Side-chain swaps in a minibinder against a bacterial PadR-domain protein

The target is a bacterial transcription regulator PadR N-terminal domain-containing protein, possibly just one domain of it: MKIENTKAQMRKGVLEYCILSILKDGEAYTSDILKTLKDAKMLVVEGTIYPLLTRLKNAGLLSYRWEESSSGPPRKYYELTETGRLFLKELNSTWSDLQKAVNIVTTTTPKK

The starting binder has 94 residues: GRREHRRVLAYLEREFLRGPRSYVRAMARLVQRYLGDEGGAPRRFLRAARYYRAHELLDALDYFMEKNPGASAEEVFAKFLAALERAARARRRQ

Folding the sequences together gives this model.
Amino acid sequence: MKIENTKAQMRKGVLEYCILSILKDGEAYTSDILKTLKDAKMLVVEGTIYPLLTRLKNAGLLSYRWEESSSGPPRKYYELTETGRLFLKELNSTWSDLQKAVNIVTTTTPKK
Amino acid sequence: GRREHRRVLAYLEREFLRGPRSYVRAMARLVQRYLGDEGGAPRRFLRAARYYRAHELLDALDYFMEKNPGASAEEVFAKFLAALERAARARRRQ
């Protein structure tokens, strides 16, 4: 088992939550989402982001609109659906509980 | 048609998990499959692709598939390549 595969699996579990949270305040183009993740040091390859956005859209949590341009390819602007906003609220609570649980387990020394 | 379009997108989704070089190569292979080698279509694609991030390439292909649901994959890839080349030329003039 390679350590890099384990690291990727750990990050994958929260990446969808991060994407939903990025979109809470308005629509965003894929490049904006990637930039926000990169600036937060959440290292994401571009090939990973597209399947995640597609999965979230197919689940009804995102929708998108096309913006056409004469000077470049069309852009897909994502936004949360109402279902996506409700789902994000649930994830905020779940994340808070998970952080607490993980911290207790990983920093507590029950045999000391 | 829609069924073939979905198969193409599923294939590319799998290649995207393998990294940026893998999916650009996968797109070039699909360009070759549907448009052939004549006219240098795969090389034209790779040249145009240099001006775009990977997600821009995916969005462009997805756009043409969504707007042409009854079209063959060949027709979609022809429109896709032509649009990428037009936009690449515009970006070079800037």

The site spans a helical region of the target (including T30, E46, G47 and Y50), strands bearing Y64, W66 and K76, and a loop containing E68, P73 and P74. The binder meets it mainly through helix 4, with help from the preceding loop and helices 1 and 5. All structures and binding effects here are computed, and none has been measured.

Each design is made from, and compared with, the best one so far, called the working design. Residues belong to the binder unless marked as the target's.

Design 1 combines L17->G in helix 1 with D59->R in helix 4. L17 rests against target P51, and D59 against target W66. True or false: these swaps would boost predicted affinity.

Result: False; predicted affinity goes down, and the starting binder stays. No reliable bound arrangement emerges, so contacts cannot show which swap is responsible.

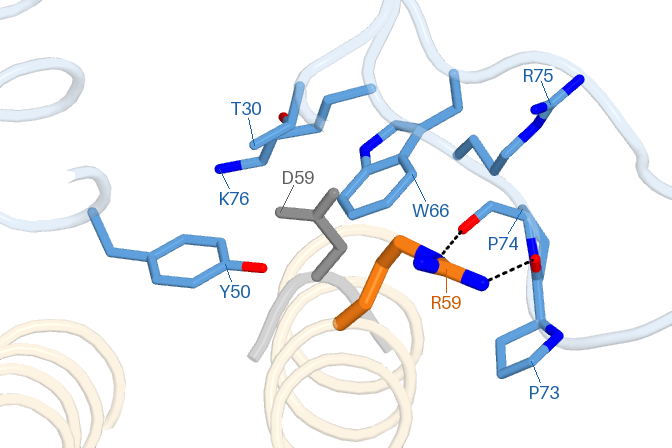
D59->R near target T30, Y50, W66 and K76, with the old side chain gray, the new one orange and target residues blue. Dashes in these pictures mark polar contacts in a single prediction; some don't hold up in repeat predictions, and the text doesn't count them.

Design 2 makes H55->Q in helix 4, where histidine touches target T30 and hydrogen-bonds to target E46. Does the modelled variant hold on more tightly?

Result: Seemingly not; its predicted grip stays similar, and H55 remains. Glutamine keeps target T30 and hydrogen-bonds to target Y50 instead of E46, while R53 loses its packing against target E46. The gains and losses may cancel.

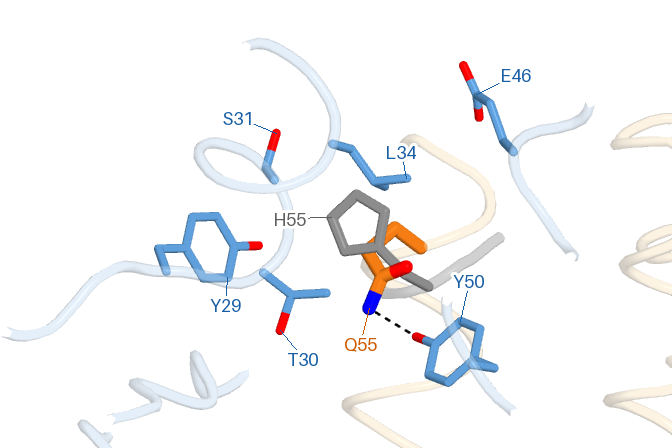
H55->Q beside target T30, E46 and Y50.

Design 3 makes Y63->L in helix 4. The tyrosine lies against target W66, E68 and P74 and hydrogen-bonds to that glutamate. Is this variant predicted to improve on the working design?

Result: No, it is a large step backward and is dropped. The binder cannot be placed on the target with confidence. Leucine has neither ring nor hydroxyl, which suggests that being hydrophobic is not enough here.

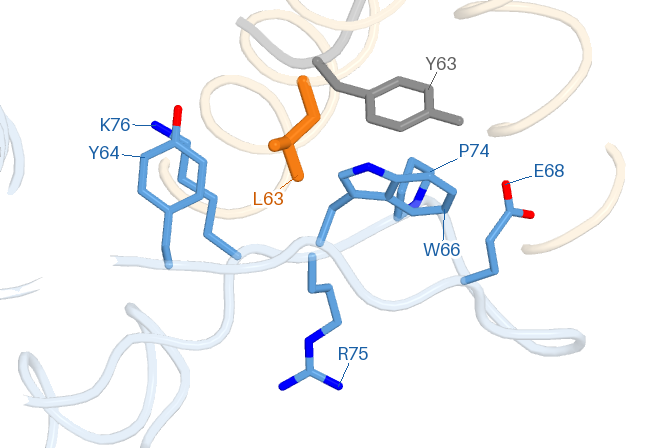
Y63->L among target W66, E68 and P74.

Design 4 makes F16->Y in helix 1, where phenylalanine sits against target G47 and Y50. Any binding benefit?

Result: Yes, a predicted benefit, and this becomes the working design. Tyrosine keeps those contacts and hydrogen-bonds to target E46, whose carboxylate is a natural partner for a hydroxyl. That probably explains the gain, though neighbours also adjust: L17 reaches target T48, D59 hydrogen-bonds to target T30, and target E46 loses its packing with R53 and its bond to H55.

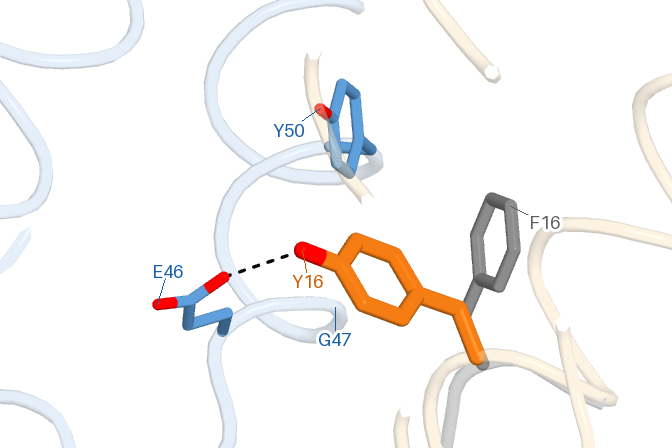
F16->Y by target E46, G47 and Y50, with the old binder laid onto the new pose.

Design 5 pairs D59->Y with R91->N in helix 5. D59 hydrogen-bonds to target T30 and touches target W66, while R91 only grazes target S71, G72 and P73. True or false: the pair would raise predicted affinity.

Result: False; predicted affinity falls sharply, and neither swap is kept. Y59 contacts target T30, Y50, W66 and K76 and hydrogen-bonds to target T30 and Y78, while N91 bonds to the backbone of target S71. Yet Y16 loses target E46. The bulky ring may displace the binder, although the swaps cannot be judged separately.

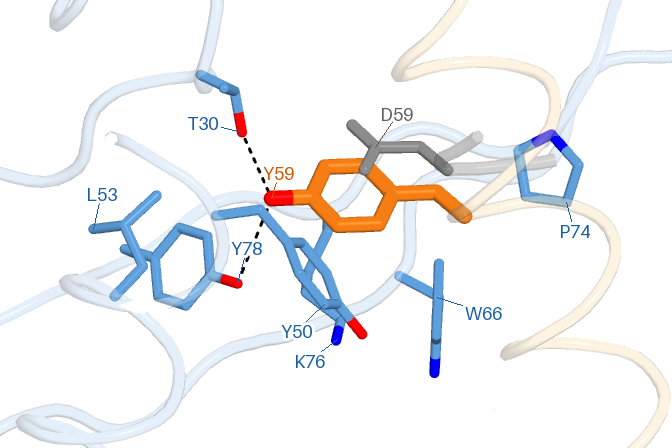
D59->Y among target T30, Y50, W66, K76 and Y78.

Design 6 makes Y63->V, replacing the ring that meets target W66, E68 and P74 with a short, branched side chain. Does the modelled variant grip more tightly?

Result: Seemingly not; its predicted grip loosens greatly, so Y63 stays. Valine touches target W66, P74 and K76 but misses E68. D59, D62 and E66 each lose an interaction with target W66, and new contacts elsewhere do not compensate. Tyrosine's reach and hydroxyl probably help seat the whole helix.

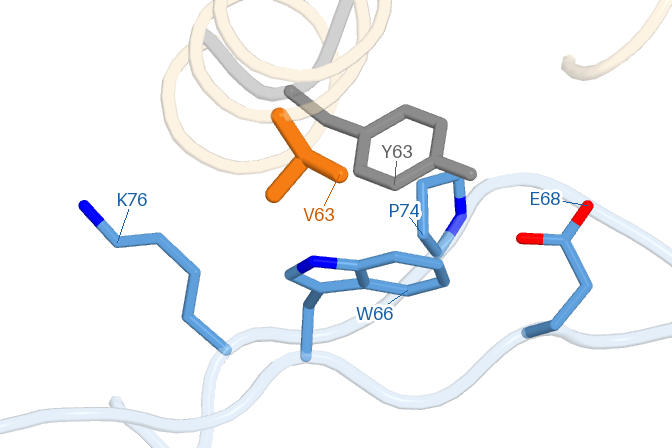
Y63->V near target W66, E68, P74 and K76.

Design 7 joins Y52->F in the loop before helix 4 with A83->M in helix 5. Y52 leans on target P73, and A83 has no lasting target contact. Is an improvement predicted?

Result: Yes, an improvement, and both swaps enter the working design. F52 still meets target P73, M83 reaches target P73 and P74, and A60 gains target P74. A long, flexible, nonpolar side chain plausibly suits these proline rings, but either swap could contribute.

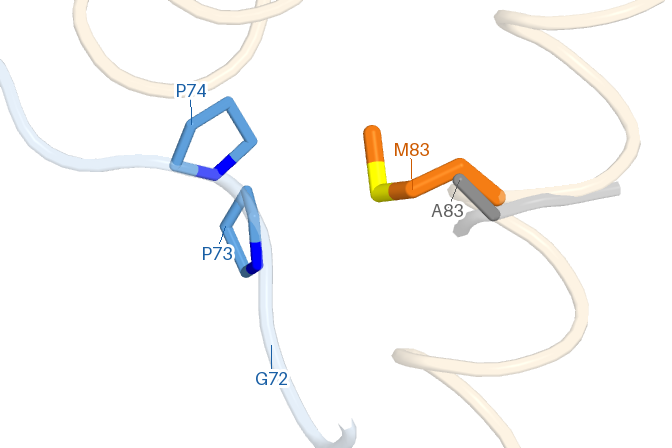
A83->M beside target G72, P73 and P74.

Design 8 makes E66->Q in helix 4 and A90->G in helix 5. E66 touches and hydrogen-bonds to target Y64 and W66, while A90 touches target S71. Any binding benefit from the pair?

Result: None. It is a predicted liability and is set aside. Q66 keeps the hydrogen bonds but no longer nestles against target Y64, G90 has no stable contact, and E13 loses target Y50. Thinner packing or glycine's tendency to loosen helices could be responsible.

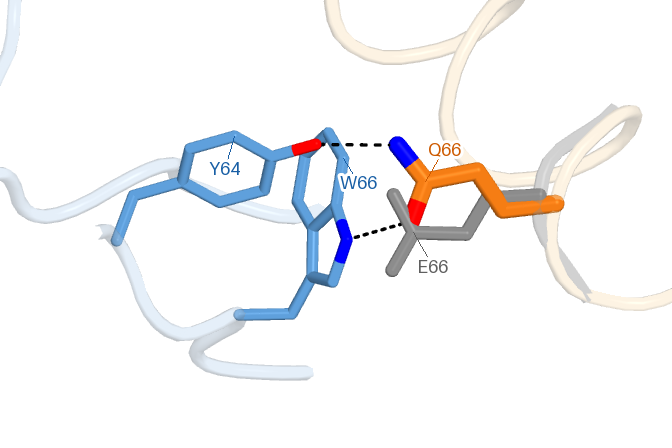
E66->Q next to target Y64 and W66.

Design 9 combines F52->Y with E56->R in helix 4. F52 rests on target P73, and E56 just brushes target Y29 and P73. True or false: these swaps would boost computed affinity.

Result: False; computed affinity drops steeply, and both are discarded. Y52 still touches target P73. R56 hydrogen-bonds to that proline's backbone but lies against target R75, another positive charge, while A60 and A90 lose their contacts with the target loop. Repulsion is a plausible cause, though the restored hydroxyl may share the blame.

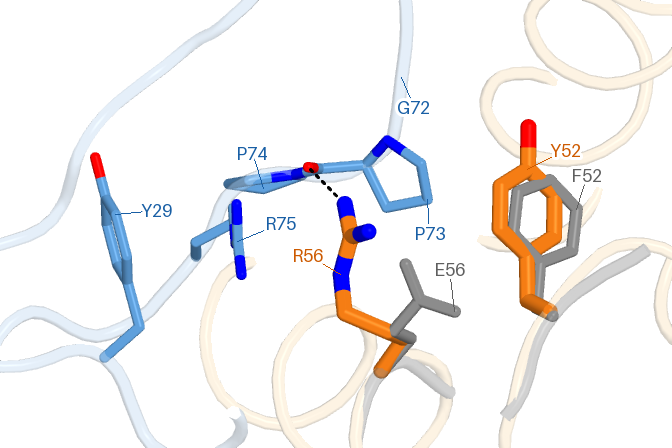
E56->R and F52->Y near target Y29, P73 and R75.

Design 10 makes Y23->L in helix 2, at a position with no consistent target contact. Does the modelled variant hold the target more tightly?

Result: Seemingly yes; predicted binding improves, and L23 joins the working design. Leucine makes no consistent contact either, and D59 stops touching target K76. The contacts do not explain the gain, which might arise within the binder's own fold.

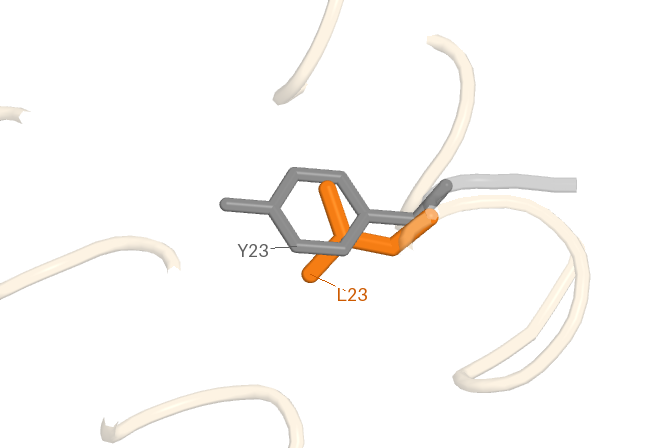
Y23->L, with no target residue close enough to draw.

Design 11 pairs E13->K in helix 1 with D59->L. E13 touches target Y50, while D59 now hydrogen-bonds to target T30 and Y50 and lies against target Y50 and W66. Is this predicted to improve on the working design?

Result: No, it is a big step backward and is not kept. K13 still touches target Y50. L59 contacts target T30, Y50, W66 and K76, but its side chain cannot hydrogen-bond, and H55 loses target T30. The missing polar bonds may matter, as may the charge reversal at position 13.

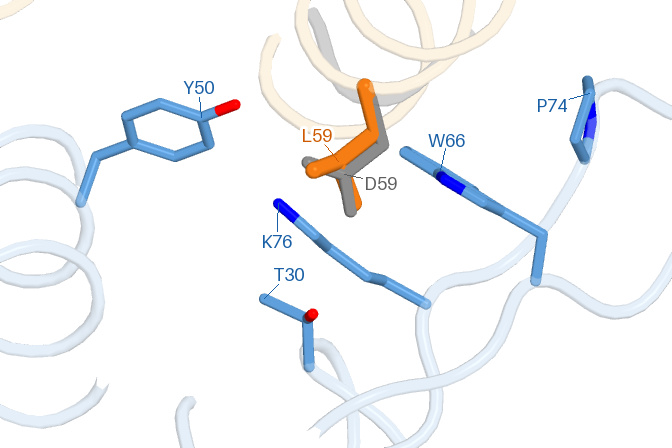
D59->L among target T30, Y50, W66 and K76.

Design 12 makes L17->I, where leucine now rests against target T48. Any binding benefit from this swap?

Result: No predicted benefit and no harm, so L17 stays. Isoleucine meets the same threonine, and its similar size and nonpolar character probably let it do the same job.

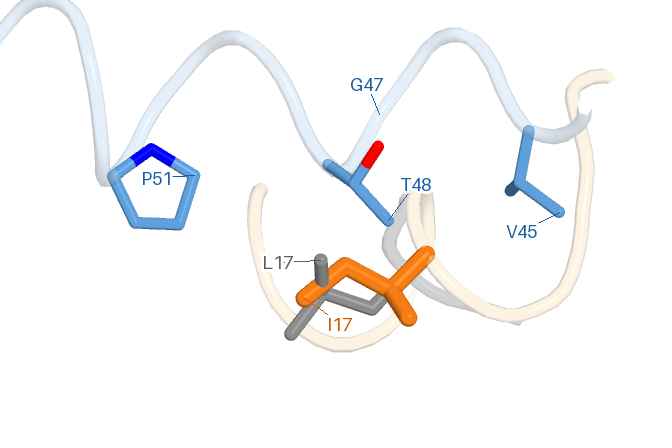
L17->I near target V45, G47, T48 and P51.

Design 13 makes E13->I, replacing the glutamate beside target Y50 with a nonpolar residue. True or false: this would boost predicted affinity.

Result: False; predicted affinity stays level, and E13 remains. Isoleucine keeps target Y50 and adds target P51. The negative charge appears dispensable, and the extra contact brings no clear reward.

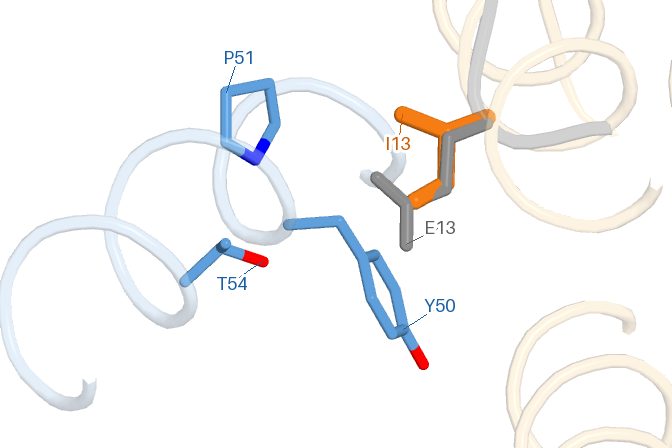
E13->I beside target Y50, P51 and T54.

Design 14 makes H55->W and D62->R, both in helix 4. H55 now touches target T30, S31 and L34, while D62 touches target W66 and forms a salt bridge with target K76. Does the modelled variant hold on more firmly?

Result: Seemingly not; its predicted grip is much looser, and both swaps are dropped. W55 keeps histidine's contacts and adds target Y50. R62 still meets target W66 but puts a positive charge beside target K76. Turning attraction into repulsion is a likely cost, though tryptophan's bulk cannot be excluded.

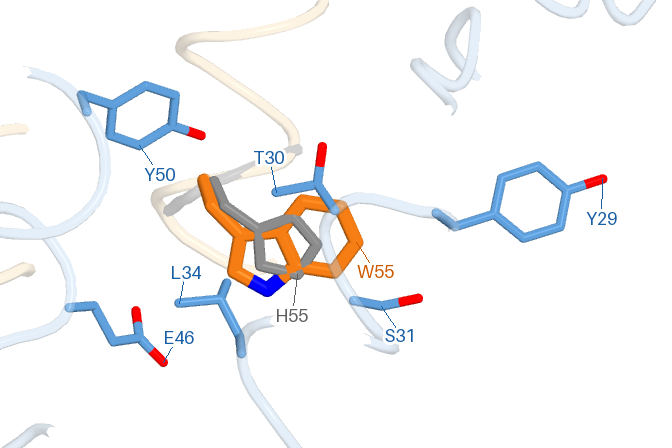
H55->W among target T30, S31, L34 and Y50.

Design 15 combines E13->I with D59->G. E13 borders target Y50, and D59 hydrogen-bonds to target T30 and Y50 alongside target W66. Is the variant predicted to be an improvement?

Result: No, a step backward, leaving the working design unchanged. I13 again meets target Y50 and P51, G59 hardly reaches target W66, and A60 loses target P74. Since E13->I alone is neutral, D59->G is the likely cause, through lost hydrogen bonds or a more flexible helix.

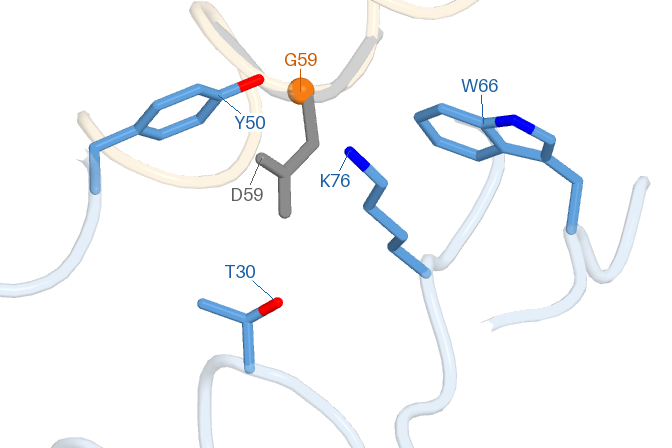
D59->G near target T30, Y50, W66 and K76.

Design 16 makes Y16->F. The tyrosine lies against target E46, G47 and Y50 and hydrogen-bonds to the glutamate. Any binding benefit here?

Result: None. It is a predicted liability, so Y16 stays. Phenylalanine touches the same residues without the hydrogen bond, and new contacts between H55 and target Y50 do not make up for it. Together with design 4, this points to the hydroxyl as the useful feature.

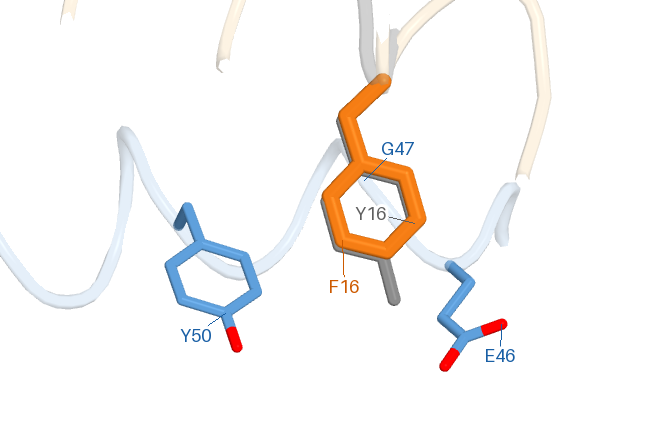
Y16->F by target E46, G47 and Y50.

Design 17 pairs F52->L with D59->A. F52 leans on target P73, and D59 engages target T30, Y50 and W66. True or false: the pair would raise computed affinity.

Result: False; computed affinity goes down, and neither swap is kept. L52 still touches target P73, but A59 retains only target W66. Lost hydrogen bonds would fit the glycine and leucine results at position 59, though losing the ring at 52 may also count.

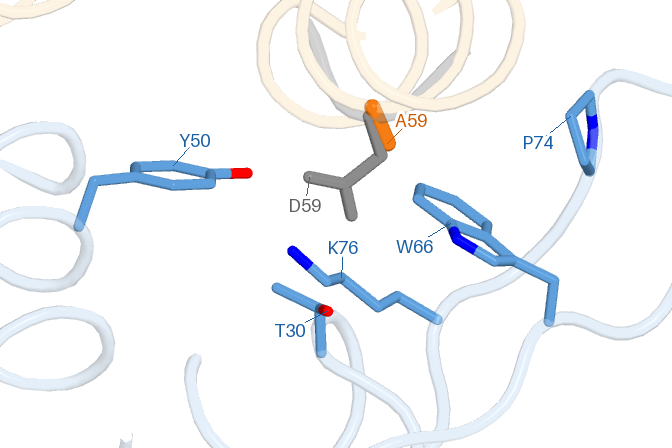
D59->A near target T30, Y50 and W66.

The best overall is design 10, which carries F16->Y, Y23->L, Y52->F and A83->M and is predicted to bind far better than the start, with a confidently modelled interface: GRREHRRVLAYLEREYLRGPRSLVRAMARLVQRYLGDEGGAPRRFLRAARYFRAHELLDALDYFMEKNPGASAEEVFAKFLAMLERAARARRRQ

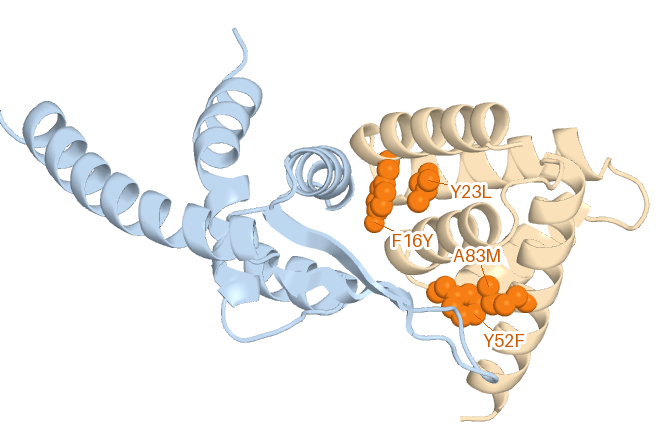
The whole final complex, with the target pale blue, the binder pale orange and side chains that differ from the start as orange spheres.

The predictions favor a binder whose helix 4 surrounds target W66 while pairing with the polar groups nearby. That means tyrosine at 63 to reach target E68, a compact aspartate at 59 to hydrogen-bond with target T30 and Y50, an acid at 62 facing target K76, and glutamate at 66 against target Y64 and W66. The case for Y63 is the most direct, since the others change only in paired swaps.

Around this core, the predictions favor tyrosine at 16 for its bond to target E46, the nonpolar combination of F52 and M83 against target P73, and leucine at 23, away from the interface. Positions 13 and 17 tolerate isoleucine, and 55 tolerates glutamine, without gain.

They argue against aliphatic replacements at 63, removing the hydroxyl at 16, positive charges next to target R75 or K76, and glycine in the contacting helices. Every design that replaces D59 fares worse, even when the new side chain touches more of the target, so matching size and chemistry appears to matter more than adding contact.